# A nanobody against a bacterial nucleotidyltransferase domain protein

An aspartate at the end of a strand is the landmark of this site on a bacterial nucleotidyltransferase domain protein. The binder, a nanobody, sets a positive charge against it and extends its loops over the neighbouring helices. All structures and changes in binding described here are computed, and none is measured.

Target sequence: MDKTGILLSGIGKVLDSHGNIEFAYLFGSYADGNAFPASDIDIAVYLSSGPAGLNDELVLHTMLSRELKCNNVDLIMINNTRNIILLEDIIKNGKVIYDKNSPLREQFELKVFHSAIDFKFQRKVFAGR

Starting nanobody: EVQLVESGGGTVQPGGSLRLSCEVSGTGFNIQFMGWDRQAPGKQRELVATISNFGRPHYADSVKGRFAISRDKDKNTVYLEMNNLKPEDTAVYYCDVRVYRDGEIGLTRSWGQGTQVTVSS

Here is the predicted structure of the unmutated complex.
Amino acid sequence: MDKTGILLSGIGKVLDSHGNIEFAYLFGSYADGNAFPASDIDIAVYLSSGPAGLNDELVLHTMLSRELKCNNVDLIMINNTRNIILLEDIIKNGKVIYDKNSPLREQFELKVFHSAIDFKFQRKVFAGR
Amino acid sequence: EVQLVESGGGTVQPGGSLRLSCEVSGTGFNIQFMGWDRQAPGKQRELVATISNFGRPHYADSVKGRFAISRDKDKNTVYLEMNNLKPEDTAVYYCDVRVYRDGEIGLTRSWGQGTQVTVSS
Repeated sequence: MDKTGILLSGIGKVLDSHGNIEFAYLFGSYADGNAFPASDIDIAVYLSSGPAGLNDELVLHTMLSRELKCNNVDLIMINNTRNIILLEDIIKNGKVIYDKNSPLREQFELKVFHSAIDFKFQRKVFAGR
Repeated sequence: EVQLVESGGGTVQPGGSLRLSCEVSGTGFNIQFMGWDRQAPGKQRELVATISNFGRPHYADSVKGRFAISRDKDKNTVYLEMNNLKPEDTAVYYCDVRVYRDGEIGLTRSWGQGTQVTVSS
């Protein structure tokens, strides 16, 4: 198993042992293949229980940091994220790395794309004057 | 390079049982999820059950308590035990695997050719 396979296996192990992760993405430089050793490991996760509390994020971040033996994990709980442009970027340019509930993920992605279209149209109307 | 061989479909009466199996073979990948989708006539394909590489199962609400997914890591085989079958379970059932290919990031999916399950009196 190469270094990429070791990273992905470690993330998958943590997400599976957590029990409440429906799906997850790797994004940023690690997903693009442009990562350096000091690059952030950008991970987006979707929880079963809807909006995550601060404790959920801290626990998961700690589990990931310990498993991967690093301090450069950047974790986003996409249940809480309202930045539609960021969500669209994660979905379009990231890689799915955990996918327990594919129908839920596909439904989520469709909702994000629809919302991104609406947001960009509203911005165009206000900014295009 | 992912090869899938499904078996175990057939016709049963309501209340009957069937066991599906799917053997996964080939090289150049690491299995992360194994599972089953189904497609009934005139309906969209839906997830039935999946099991992670670490043994955690997930079930669609419509089959919870009636179906059980399991795997044999030594044989790279996934099983679906289907009990108390109902006419609405009639569908083509597809083996569904998600893998990391060597040197690639992200999961990719492969489906089998499907096996027919028919529940009728």

Numbering runs sequentially along each chain and follows no antibody scheme. Initially, the binder's CDR1 rests on target residues 98 to 100, CDR2 gathers around target Asp16, and CDR3 follows the strand from Lys95 to the landmark Asp99. Each design is built on, and compared with, the best so far, called the current lead.

## CDR2 and the end of the strand

Binding-wise, the Pro57Ile variant is predicted to be improved. Neither residue at this CDR2 position keeps a steady contact with the target. Elsewhere, binder Gly103 gains a backbone hydrogen bond to target Asp2, and binder Arg56 leaves Gly19. Removing proline may let the loop settle differently, though the contacts offer no direct explanation. This design becomes the current lead.

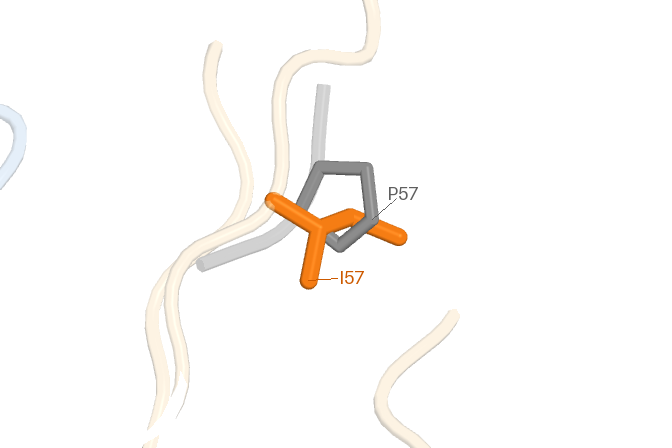
Pro57Ile, with the old side chain in gray and the new in orange; target residues, blue in these close-ups, are too distant to appear here. Throughout, dashed lines are the polar contacts of just the one model drawn; the description keeps to bonds found in a majority of the models.

For Phe33Tyr in CDR1, predicted affinity falls steeply. Phenylalanine lies against target Tyr98, Asp99 and Lys100, whereas the tyrosine variant cannot be placed on the target with confidence. There may be no room for the added hydroxyl, but without a dependable structure that is conjecture. Phe33 stays.

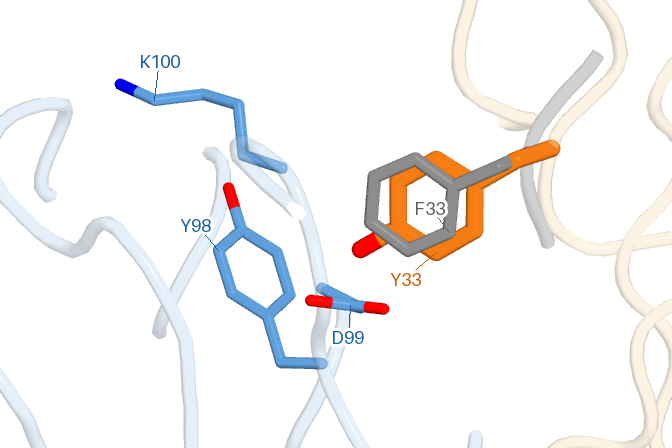
Phe33Tyr beside target Tyr98, Asp99 and Lys100.

Next comes Arg98Lys in CDR3, which enhances modelled binding. In the current lead, arginine forms a salt bridge with target Asp99 and a hydrogen bond to its backbone. Lysine keeps both, packs against Asp99 and bonds to Ser102, while the binder's Gly103 bond to Asp2 lapses. The compact ammonium group plausibly fits better than a broad guanidinium, although arginine also reaches Ser102 in the starting design. Lys98 is carried forward.

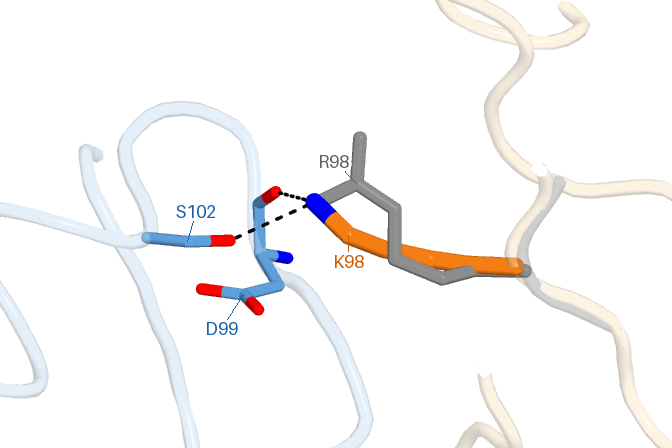
Arg98Lys with target Asp99 and Ser102.

With Phe33Asp, the binder is expected to bind far less readily. The ring that covers target Tyr98, Asp99 and Lys100 is gone, and no reliable binding arrangement emerges. Lost packing and a carboxylate near Asp99 could both contribute. The current lead stands.

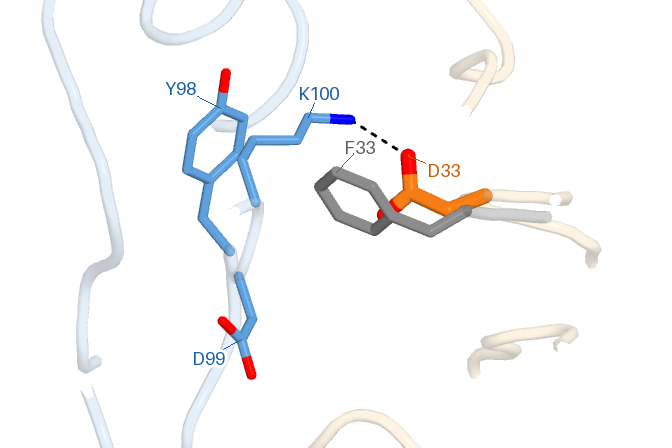
Phe33Asp near target Tyr98, Asp99 and Lys100.

## The strand and its flanks

The Gly106His variant is essentially unchanged in computed binding. This CDR3 glycine only grazes target Leu8, Lys95 and Val96. Histidine lies against Lys95 and Val96 and bonds to the Val96 backbone. In the binder's framework, Leu47 moves from target Pro103 to Asn101 and Asp37 meets Pro103, while CDR2's Thr50 settles on Lys100. The added contacts bring no net advantage, so glycine remains.

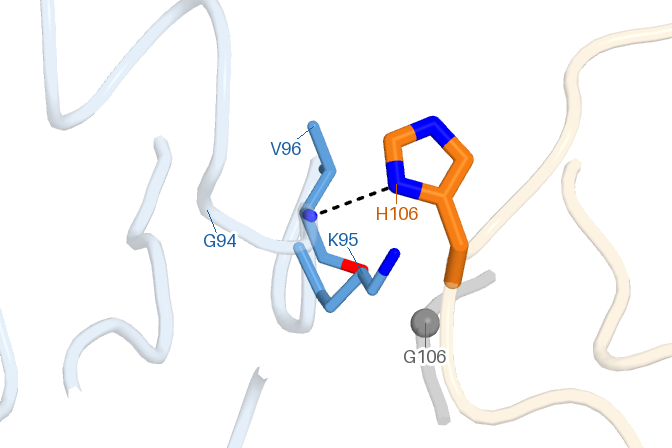
Gly106His alongside target Gly94, Lys95 and Val96.

Phe33Lys sends predicted affinity sharply down. Once more, the packing on target Tyr98, Asp99 and Lys100 gives way to a complex too uncertain to interpret. With an acid, a base and a hydroxylated ring all faring badly, the likely requirement is a nonpolar group of closely matched shape. The current lead keeps Phe33.

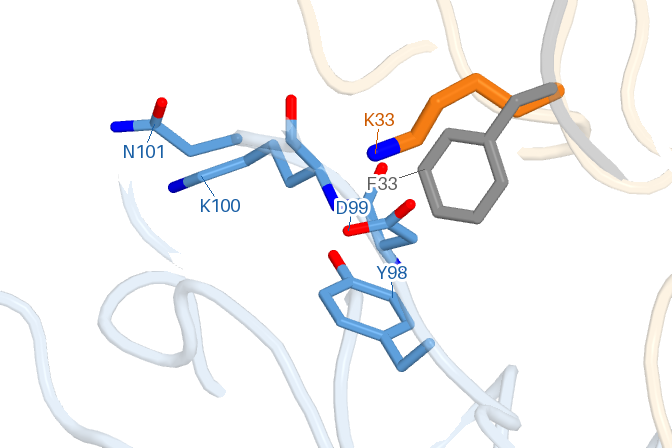
Phe33Lys, laid onto the earlier design's pose, with target Tyr98, Asp99, Lys100 and Asn101.

Turning to Phe54Ser in CDR2, modelled binding is about the same. Phenylalanine covers Gly12, Lys13 and Asp16 on a target helix; serine instead bonds to Asp16 through both side chain and backbone. Binder Asn53 also bonds to Asp16, Arg56 trades its packing there for a bond to the Ser17 backbone, and Gly103 regains Asp2. Polar contacts appear to compensate for the missing ring. The substitution is not kept.

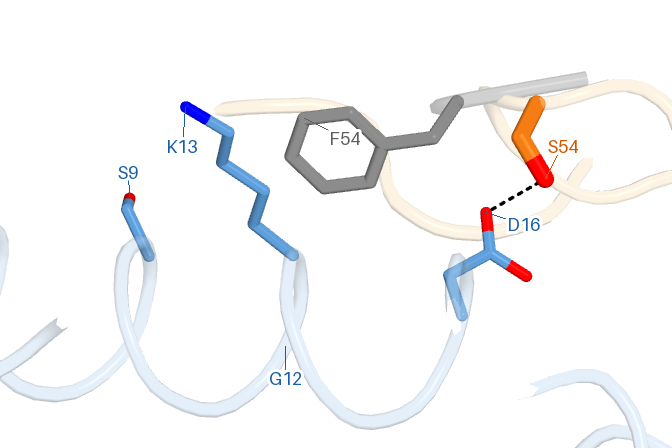
Phe54Ser facing target Ser9, Gly12, Lys13 and Asp16.

Carrying Gly106Asn, the binder is predicted to bind much as before. Where glycine makes only glancing contact, asparagine rests on target Lys95 and bonds to the Val96 backbone. Binder Leu47 again shifts to Asn101, with Asp37 and Arg45 taking over at Pro103. As with histidine, the new bond may merely repay the cost of displacing water. Gly106 stays.

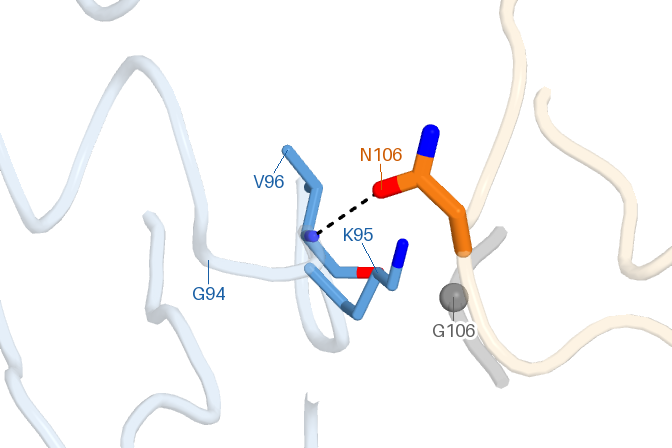
Gly106Asn next to target Gly94, Lys95 and Val96.

## The helical surfaces

Together, Gly55Val and Ile105Phe impair predicted binding. In CDR2, glycine brushes target Asp16, while valine has no lasting contact. In CDR3, isoleucine touches Thr4, Ala31 and Lys95; phenylalanine gives up Ala31 but adds Leu7, Leu8, Leu26 and Tyr30. Binder Thr50, Arg56 and Gly103 also gain contacts. Valine might strain a turn, or the ring might crowd its site, but the two effects cannot be separated. Neither substitution is retained.

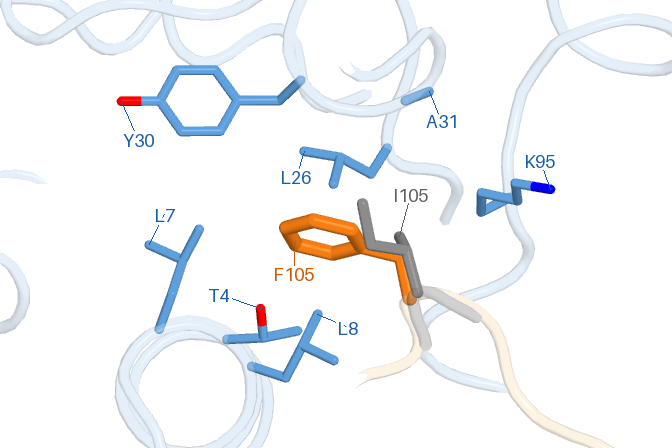
Ile105Phe among target Thr4, Leu7, Leu8, Leu26, Tyr30, Ala31 and Lys95.

For Tyr100Trp in CDR3, computed affinity is roughly level. Tyrosine packs against target Leu8 and Ile97 and bonds to the Ile97 backbone. Tryptophan leaves Ile97 to lie along the helix at Gly5, Leu8 and Ser9, and binder Thr50 gains contact with target Lys100. This looks like an even exchange of surfaces, and the current lead stands.

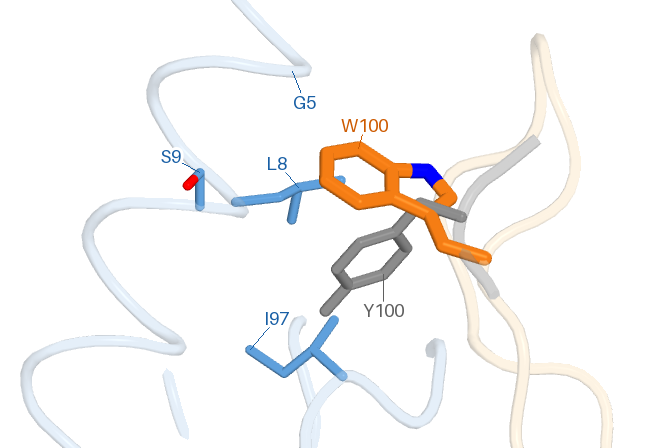
Tyr100Trp with target Gly5, Leu8, Ser9 and Ile97.

The next design combines Asn53Ile and Tyr100Phe, and its modelled binding is enhanced. Position 53 in CDR2 has no stable target contact before or after. Phe100 preserves the packing on target Leu8 and Ile97 without tyrosine's hydrogen bond, and binder Arg56 now reaches target Lys100. A plain ring may suit those nonpolar side chains, or Ile53 may help shape CDR2; neither can be credited alone. Both enter the current lead.

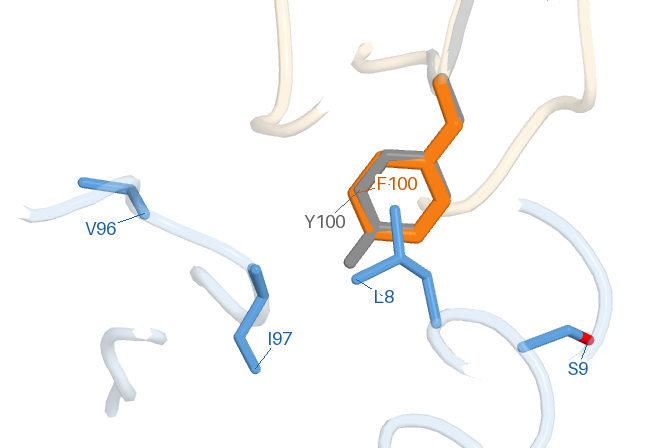
Tyr100Phe against target Leu8, Ser9, Val96 and Ile97.

## CDR2 between Asp16 and Lys100

With Thr50Asn, the binder is expected to bind about as readily as before. Threonine scarcely reaches target Lys100, whereas asparagine bonds to the backbone of both Asp99 and Lys100. These bonds probably replace comparable ones to water, leaving little gain. Thr50 remains.

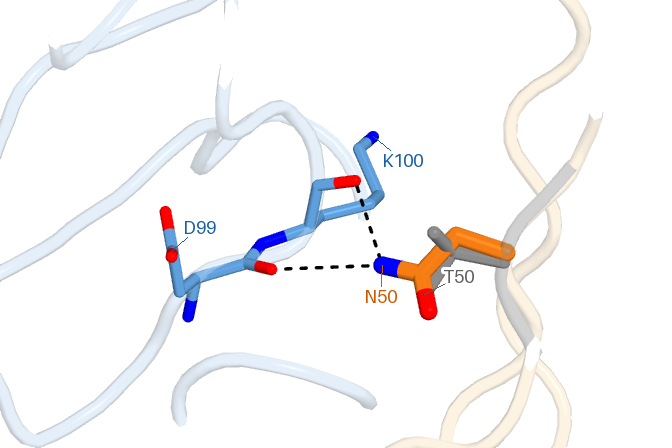
Thr50Asn near target Asp99 and Lys100.

Predicted binding is impaired in the Arg56Pro variant. Arginine hydrogen-bonds to target Asp16, partly through its own backbone, and packs against Asp16, Gly19 and Lys100. Proline retains only the Asp16 packing. Binder His58 also loses Lys100, and binder Asp102 approaches the like-charged Asp2. Proline has no hydrogen-bond donor in either backbone or side chain, which may explain the loss. It is not adopted.

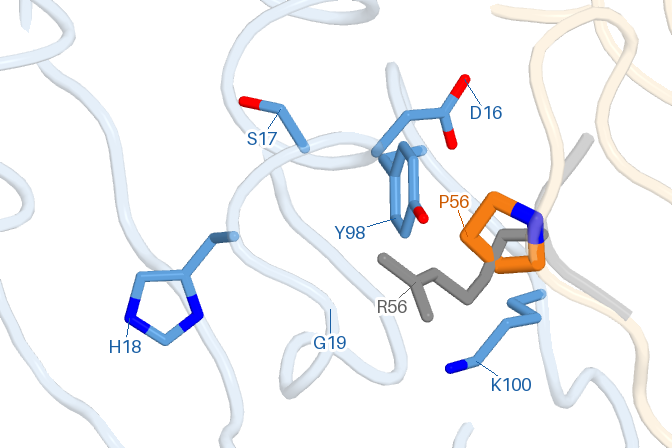
Arg56Pro with target Asp16 to Gly19, Tyr98 and Lys100.

Thr50Arg lowers computed affinity. In place of threonine's light touch on target Lys100, arginine bonds to Ser102. However, binder Lys98 loses its bond to the Asp99 backbone and sits near the target's positive Arg105, while binder Arg56 leaves Lys100. Since asparagine is tolerated here, arginine's length and charge seem to disturb its neighbours. The current lead is unchanged.

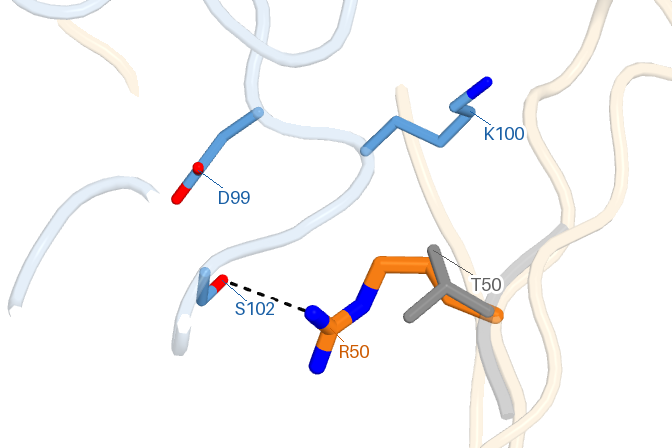
Thr50Arg beside target Asp99, Lys100 and Ser102.

Phe54Ile diminishes modelled binding. Of the ring's partners on the target, Gly12, Lys13 and Asp16, isoleucine keeps only Asp16. Binder Arg56 gains a bond to the Ser17 backbone but loses its own backbone bond to Asp16, and both it and His58 leave Lys100. Isoleucine apparently supplies neither phenylalanine's broad cover nor serine's compensating bonds. Phe54 stays.

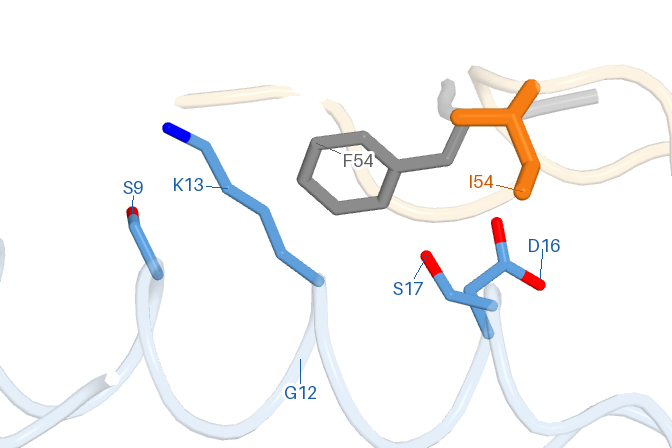
Phe54Ile facing target Ser9, Gly12, Lys13, Asp16 and Ser17.

Bearing Arg56Thr, the binder is predicted to bind about as well as the current lead. Threonine gives up arginine's packing on target Asp16 and Gly19, but still bonds to Asp16 and touches Lys100. Set beside proline, this suggests that those two contacts matter more than a positive charge. The substitution is not carried forward.

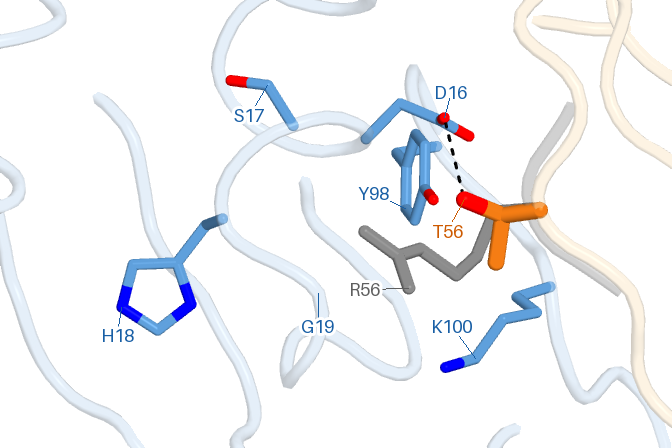
Arg56Thr with target Asp16 to Gly19, Tyr98 and Lys100.

## The whole interface

The best design combines Asn53Ile, Pro57Ile, Arg98Lys and Tyr100Phe. Its predicted binding is far better than that of the starting nanobody, and its interface is modelled with confidence.

Final nanobody: EVQLVESGGGTVQPGGSLRLSCEVSGTGFNIQFMGWDRQAPGKQRELVATISIFGRIHYADSVKGRFAISRDKDKNTVYLEMNNLKPEDTAVYYCDVKVFRDGEIGLTRSWGQGTQVTVSS

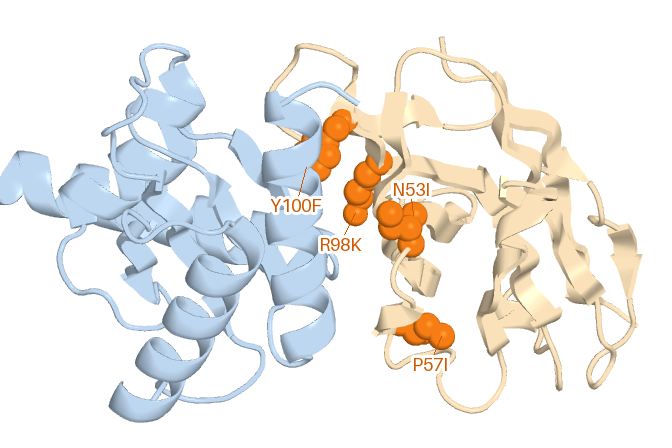
The final complex, with the target in pale blue, the binder in pale orange and the side chains that differ from the start as orange spheres.

At the centre of the site, the predictions favor phenylalanine at binder position 33, over target residues 98 to 100, and lysine at binder position 98, paired with Asp99 and Ser102. They favor an aromatic ring at binder position 100 against Leu8, with phenylalanine the choice when accompanied by Ile53. Binder Ile105 and Leu107 line the strand, and Leu47 and His58 touch target residues just beyond it, although their individual contributions are untested.

Around target Asp16, where binder Ser52 supplies a hydrogen bond, the predictions favor either a broad ring or a small hydrogen-bonding side chain at position 54. Position 56 suits a donor that also reaches target Lys100, such as arginine or threonine. Isoleucine is preferred to proline at 57, despite making no steady contact.

The choices to avoid in the binder are tyrosine or charged residues at 33, arginine at 50, isoleucine at 54, proline at 56, and Val55 combined with Phe105. Extra hydrogen bonds from positions 50 and 106 bring no predicted gain, so a new contact is best weighed against whatever it displaces.